Side-chain choices in a minibinder for a DUF4258 protein

A histidine sits near the start of a helix in the target, a DUF4258 domain-containing protein from the DPANN group of archaea. Both charged and nonpolar side chains follow it along that helix.

Target sequence: MDLEKLKKRLSAYKKEDIIFTTHTKIRALARNMNLEEVRNNIINPEKLVFYREQKAENVDEEKYECYFAYSENHCHEYVLVLNRKIIIVTIIDINRNWQKIIQGLKK

Starting minibinder, 69 residues: GEDMEPSKEAFIEELEELYRWAVRNNPRMARIVAAIIRLLRSVSGKREVRRAIREGYRIVRRLVDRADQ

The predicted pose of the binder on its target:
Amino acid sequence: MDLEKLKKRLSAYKKEDIIFTTHTKIRALARNMNLEEVRNNIINPEKLVFYREQKAENVDEEKYECYFAYSENHCHEYVLVLNRKIIIVTIIDINRNWQKIIQGLKK
Amino acid sequence: GEDMEPSKEAFIEELEELYRWAVRNNPRMARIVAAIIRLLRSVSGKREVRRAIREGYRIVRRLVDRADQ
């Protein structure tokens, strides 16, 4: 699946379909990450620049490690579990050159 | 998802991060989180630790849900 296909799939979800685990909510508060901003980035995924599929726990689920770019030295990484809803299991605020990180993941 | 209950150490570490934020942003939450950390450090034995983690998570979930509105 290419990047544009994933973007189209994410755009089909509504804001109320985005579910944060308790662990993710704790980290968001501790890291000053705004959950509404995260919801908006997912359903309006214009900042999505790279993703990598991960092994999902259940057959009916798809798991993606997604990178949303704000600038050369700032991006958000979310791990999304897609089914009828999207469960956000990890959020990371990356404040360094993320392009090198992504280059390493591609190979 | 894949994770079971966190270890006592992992949960305390997570709560300490939340505590540092809460001290600056929500002092009432900070007091409650500190009390949970103290409880977790005072318990030993597998069943007591597991119960403390479950109860701690339940309380923290309510605190975080209120802060999310």

All structures and binding changes here come from computer prediction, and none is measured in the lab. Each variant is made from the running best and compared with it, beginning with the starting design.

Q: The starting design has no reliably modelled position on the target, so no contacts can be assigned to its loop residue Glu2 or to Val64 in helix 3. What is your call on Glu2Tyr+Val64Gln: keep, cut or indifferent?

A: Cut; predicted binding worsens. The variant has no reliable placement either, so contacts cannot explain the loss, and neither edit can be singled out.

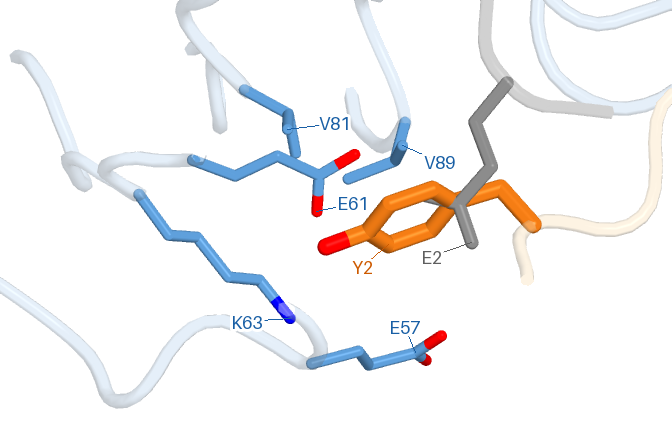
Glu2Tyr, with the old side chain gray, the new one orange, and target residues including Glu57, Glu61 and Lys63 blue. Only one of the repeated predictions is pictured each time, with dashes for its possible hydrogen bonds; the text follows the consensus of the predictions, so the two can differ.

Q: Binder Glu14 lies in helix 1, likewise without assignable contacts. What does Glu14Asn do to binding?

A: It is predicted to weaken binding. The edit shortens the side chain and removes its charge, but the placement remains too uncertain to supply a structural reason.

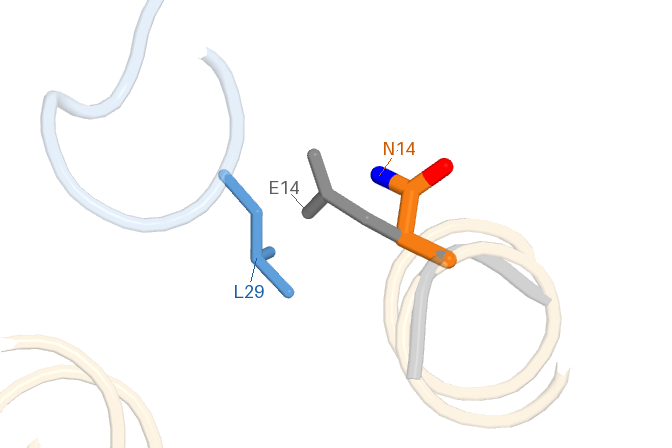
Glu14Asn, shown with target Leu29.

Q: Binder Asp68 sits at the end of helix 3, its partners unknown. Is the Asp68Leu variant worse at binding than the running best?

A: No, it is predicted to be far better, and it becomes the running best. The binder now takes a definite position, with Leu68 against target Lys25, Leu29 and Leu35. Two leucines and the hydrocarbon stem of a lysine form a greasy patch, which probably suits leucine much better than a short carboxylate that is costly to take out of water.

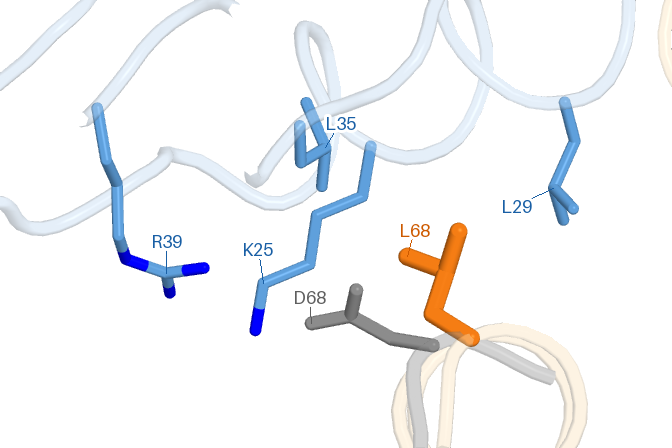
Asp68Leu, shown with target Lys25, Leu29, Leu35 and Arg39.

Q: Binder Asp65, in helix 3, forms a salt bridge with target Lys25. How does Asp65Pro affect recognition of the target?

A: Predicted recognition suffers badly, and the binder can no longer be placed with confidence. Proline cannot make the salt bridge, and it lacks the backbone NH that helical hydrogen bonds use. Either the lost charge pair or a distorted helix near Leu68 could be responsible.

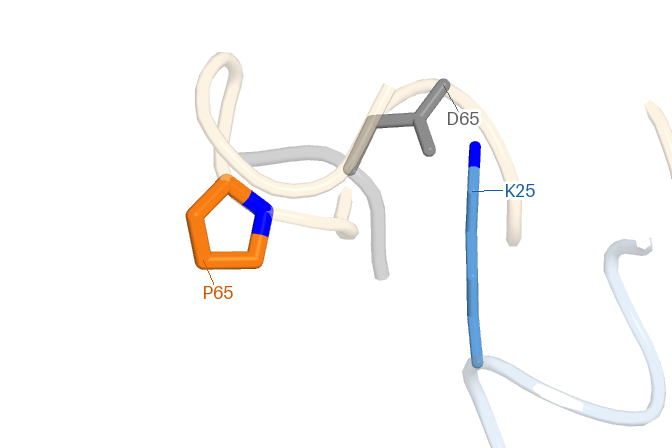
Asp65Pro, shown with target Lys25.

Q: Binder Ala67, in helix 3, rests against target Leu29. What happens to binding in the Ala67Phe variant?

A: It is expected to go down. Phenylalanine still touches Leu29 and finds no new partner. The ring may be too bulky for a spot that a methyl group already serves, although the contacts alone do not show this.

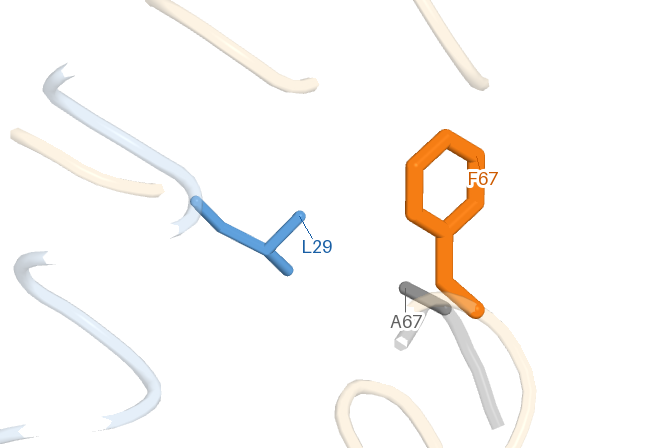
Ala67Phe, shown with target Leu29.

Q: Binder Leu68 touches target Lys25, Leu29 and Leu35. Is Leu68Gly affinity-enhancing, affinity-reducing or neutral?

A: Affinity-reducing, by prediction. Glycine makes no lasting contact with the target. Elsewhere, binder Leu18 gains contact with target Leu29, binder Val64 meets target Ile26, and binder Trp21 hydrogen-bonds to target Asn32. These apparently cannot make up for the uncovered patch, and glycine may also loosen the helix end.

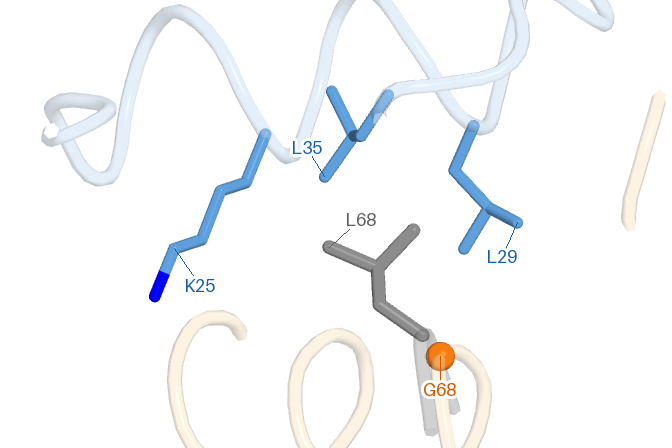
Leu68Gly, shown with target Lys25, Leu29 and Leu35.

Q: In the running best, binder Glu14 hydrogen-bonds to target His23 and lies against both His23 and Ile26. What is your call on Glu14Asp: keep, cut or indifferent?

A: Keep; predicted binding improves, and Asp14 joins Leu68 in the running best. Aspartate retains the hydrogen bond and packing with His23 but leaves Ile26, while binder Tyr57 gains a hydrogen bond to target Thr22. Being one methylene shorter, it may serve the histidine while keeping its charge away from the nonpolar isoleucine.

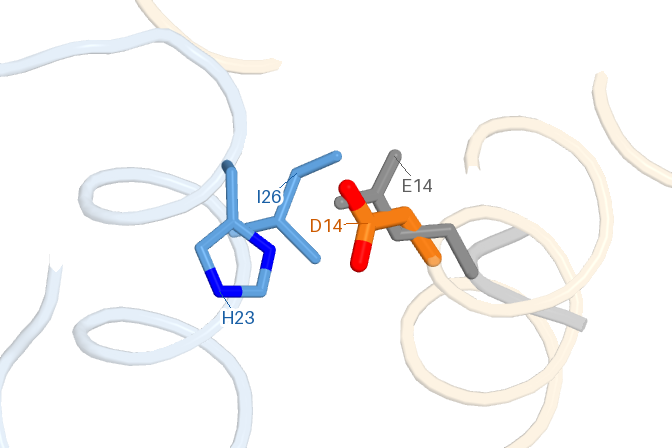
Glu14Asp, shown with target His23 and Ile26.

Q: Binder Asp14 touches and hydrogen-bonds to target His23, and binder Tyr57, in helix 3, does the same with target Thr22. What does Asp14Thr+Tyr57Gln do to binding?

A: It weakens modelled binding. Thr14 keeps both interactions with His23 and also touches target Ile26, while Gln57 has no consistent partner. The cost could come from the missing charge at position 14, the lost Thr22 contact, or both.

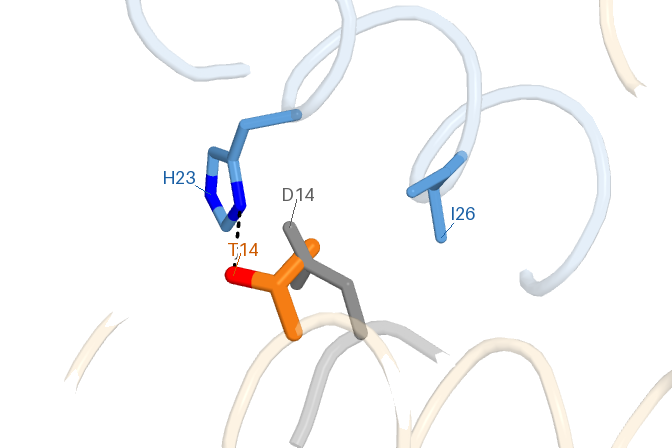
The Asp14Thr edit of this pair, shown with target His23 and Ile26.

Q: Binder Trp21, in helix 1, covers target Leu29 and Ala30 and hydrogen-bonds to the Leu29 backbone. Is the Trp21Val variant worse at binding than the running best?

A: Yes, it is predicted to be worse. Valine reaches only Ala30, and a new contact between binder Asp14 and target Ile26 does not compensate. Tryptophan probably fits because it offers a broad nonpolar face together with a ring NH that can donate a hydrogen bond. Valine has neither.

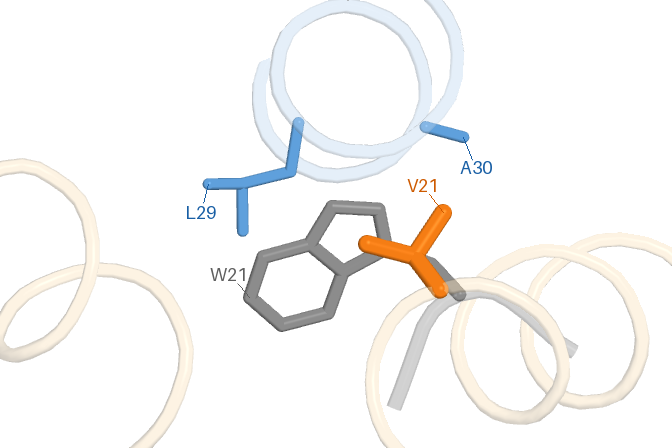
Trp21Val, shown with target Leu29 and Ala30.

Q: Binder Asp14 is hydrogen-bonded to target His23. How does Asp14Thr alone affect recognition of the target?

A: Computed recognition suffers. Here Thr14 touches target Ile26 and loses His23. Binder Asp3 also loses its hydrogen bond to the backbone of target Thr22, and binder Arg61 comes close to the similarly charged target Lys25. Both threonine variants fall behind, with or without the His23 bond, which suggests that the carboxylate itself matters. The earlier double edit's loss therefore need not be due to Gln57.

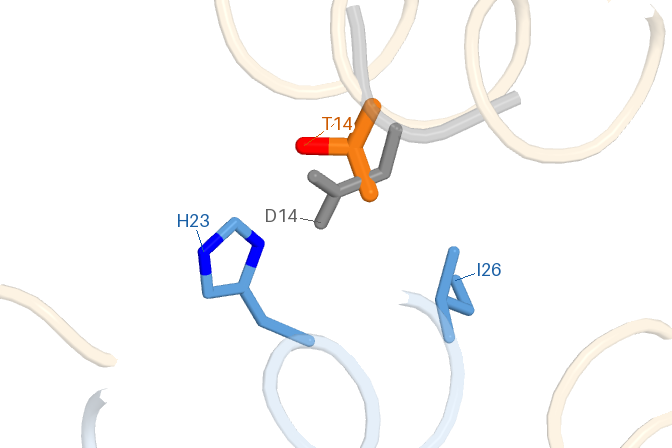
Asp14Thr alone, shown with target His23 and Ile26.

Q: Start again from binder Asp14 and its bond to target His23. What happens to binding in the Asp14Tyr variant?

A: It is expected to fall steeply. Tyrosine leans on His23 without hydrogen-bonding to it. A large neutral ring seems a poor substitute for a compact acid, consistent with asparagine and threonine each faring worse than the acid they replace.

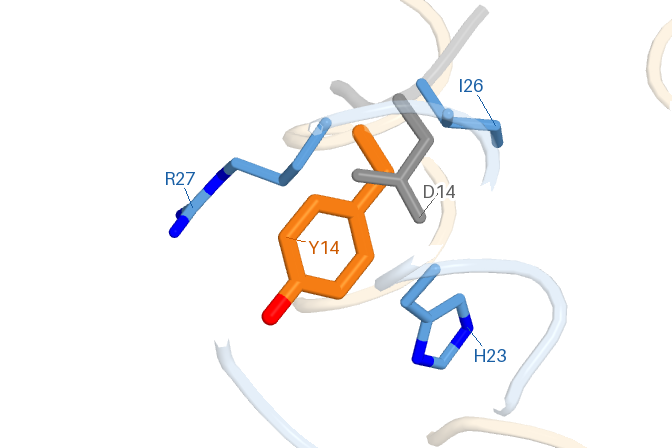
Asp14Tyr, shown with target His23, Ile26 and Arg27.

Q: Binder Leu68 occupies the patch formed by target Lys25, Leu29 and Leu35. Is Leu68Glu affinity-enhancing, affinity-reducing or neutral?

A: It is computed to be affinity-reducing. Glutamate keeps Leu35 and forms a salt bridge with target Arg39, but gives up Lys25 and Leu29. Binder Asp14 and Val60 both gain contact with target Ile26. A surface salt bridge competes with water and is probably worth less here than leucine's nonpolar coverage, which aspartate and glycine also lack.

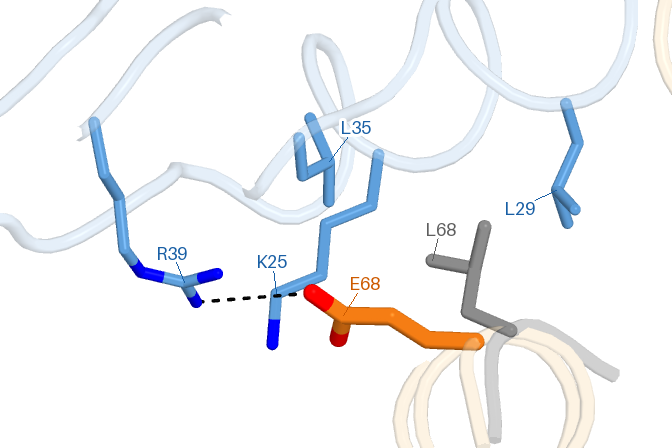
Leu68Glu, shown with target Lys25, Leu29, Leu35 and Arg39.

Q: Binder Leu18, in helix 1, touches target Ile26, while binder Leu68 touches target Lys25, Leu29 and Leu35. What is your call on Leu18Trp+Leu68Gln: keep, cut or indifferent?

A: Cut; predicted binding worsens greatly, and no dependable arrangement of the complex emerges. Glutamine brings a polar group to the greasy patch, and tryptophan may crowd Ile26 or the binder's own core. Their shares of the loss cannot be separated.

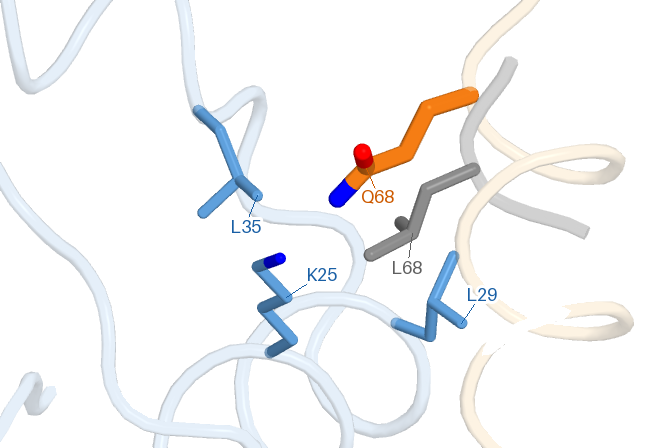
The Leu68Gln edit of this pair, shown with target Lys25, Leu29 and Leu35.

Q: Binder Glu5, in the opening loop, has no regular partner on the target, while binder Tyr57 touches and hydrogen-bonds to target Thr22. What does Glu5Tyr+Tyr57Gln do to binding?

A: It strengthens predicted binding, and both edits enter the running best. Tyr5 lies against target Thr22 and His23 and hydrogen-bonds to the His23 backbone. Gln57 preserves both interactions with Thr22. Binder Val60 and Asp65 gain packing against target Ile26 and Lys25 respectively, and binder Arg61 gains a hydrogen bond to Thr22. The pair may let the binder settle more closely around the start of the target helix, but neither edit can be credited alone.

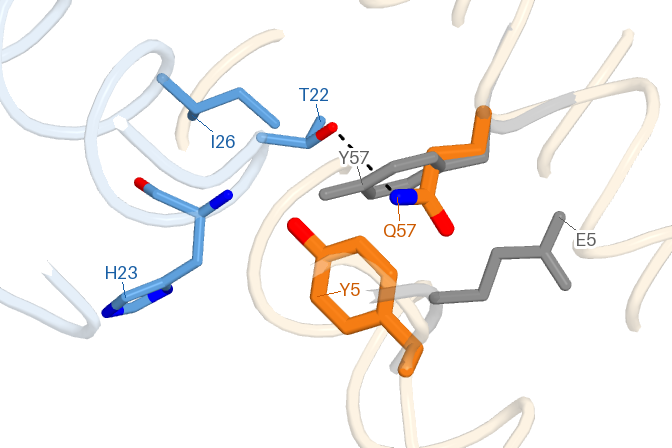
Glu5Tyr+Tyr57Gln, shown with target Thr22, His23 and Ile26.

Q: Binder Glu17, in helix 1, touches target Ala30 and forms a salt bridge with target Arg31. Is the Glu17Asp variant worse at binding than the running best?

A: No, the predictions are comparable, and Glu17 stays. Aspartate loses Ala30 but keeps the salt bridge, which suggests that this Ala30 contact adds little and that either acid can reach the arginine.

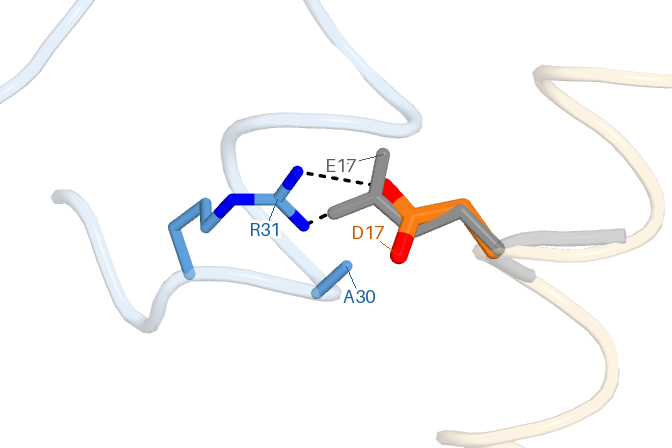
Glu17Asp, shown with target Ala30 and Arg31.

Q: Binder Tyr5 rests on target Thr22 and His23 and bonds to the His23 backbone. How does Tyr5Thr affect recognition of the target?

A: Predicted recognition looks essentially the same, and Tyr5 stays. Thr5 makes no persistent contact, and binder Gln57 loses its hydrogen bond to Thr22. Meanwhile, binder Glu2 is no longer close to target Glu61. Relief of that repulsion might offset the losses, or the tyrosine's contacts may simply contribute little.

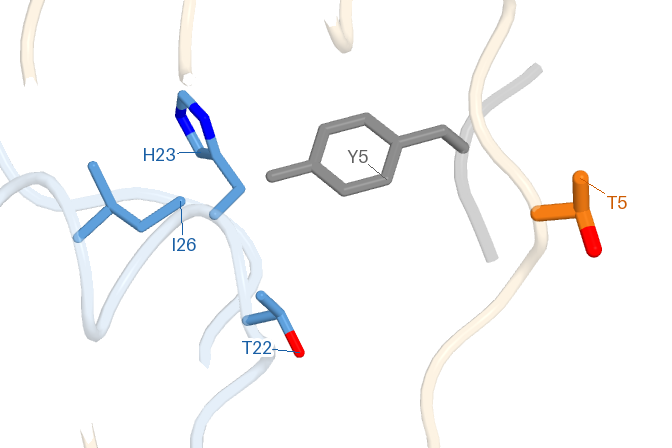
Tyr5Thr, shown with target Thr22, His23 and Ile26.

The overall best design carries Glu5Tyr+Glu14Asp+Tyr57Gln+Asp68Leu. It is predicted to bind far better than the start, with a confidently modelled interface.

Final sequence: GEDMYPSKEAFIEDLEELYRWAVRNNPRMARIVAAIIRLLRSVSGKREVRRAIREGQRIVRRLVDRALQ

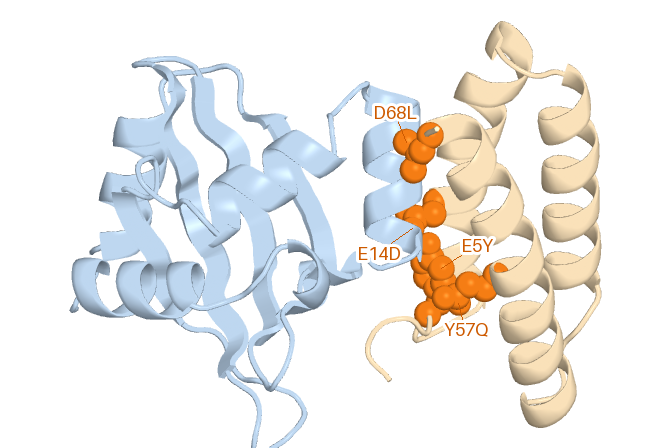
The whole final complex, with the target pale blue, the binder pale orange, and side chains that differ from the start as orange spheres.

The predictions favor a binder that lays two helices against the target helix beginning at Thr22 and covers its nonpolar surface. The clearest preference is for leucine at binder position 68, which meets target Lys25 and Leu29 in the final complex. Around target Leu29, the broad, hydrogen-bonding binder Trp21 is preferred to valine, and the small binder Ala67 to phenylalanine. Binder Leu18, Val60 and Val64 cover target Ile26, although none is tested alone.

At the polar edges, the predictions favor a short acid at binder position 14 facing target His23, and accept either acid at 17 facing target Arg31. Binder Asp65 pairs with target Lys25, while binder Asp3, Gln57 and Arg61 hydrogen-bond to target Thr22. Tyr5 and Gln57 are favored as a pair, though threonine serves about as well at position 5.

The predictions disfavor neutral or bulky replacements for binder Asp14, proline at 65 within the helix, and glycine or an acid at 68, even when that acid gains a salt bridge.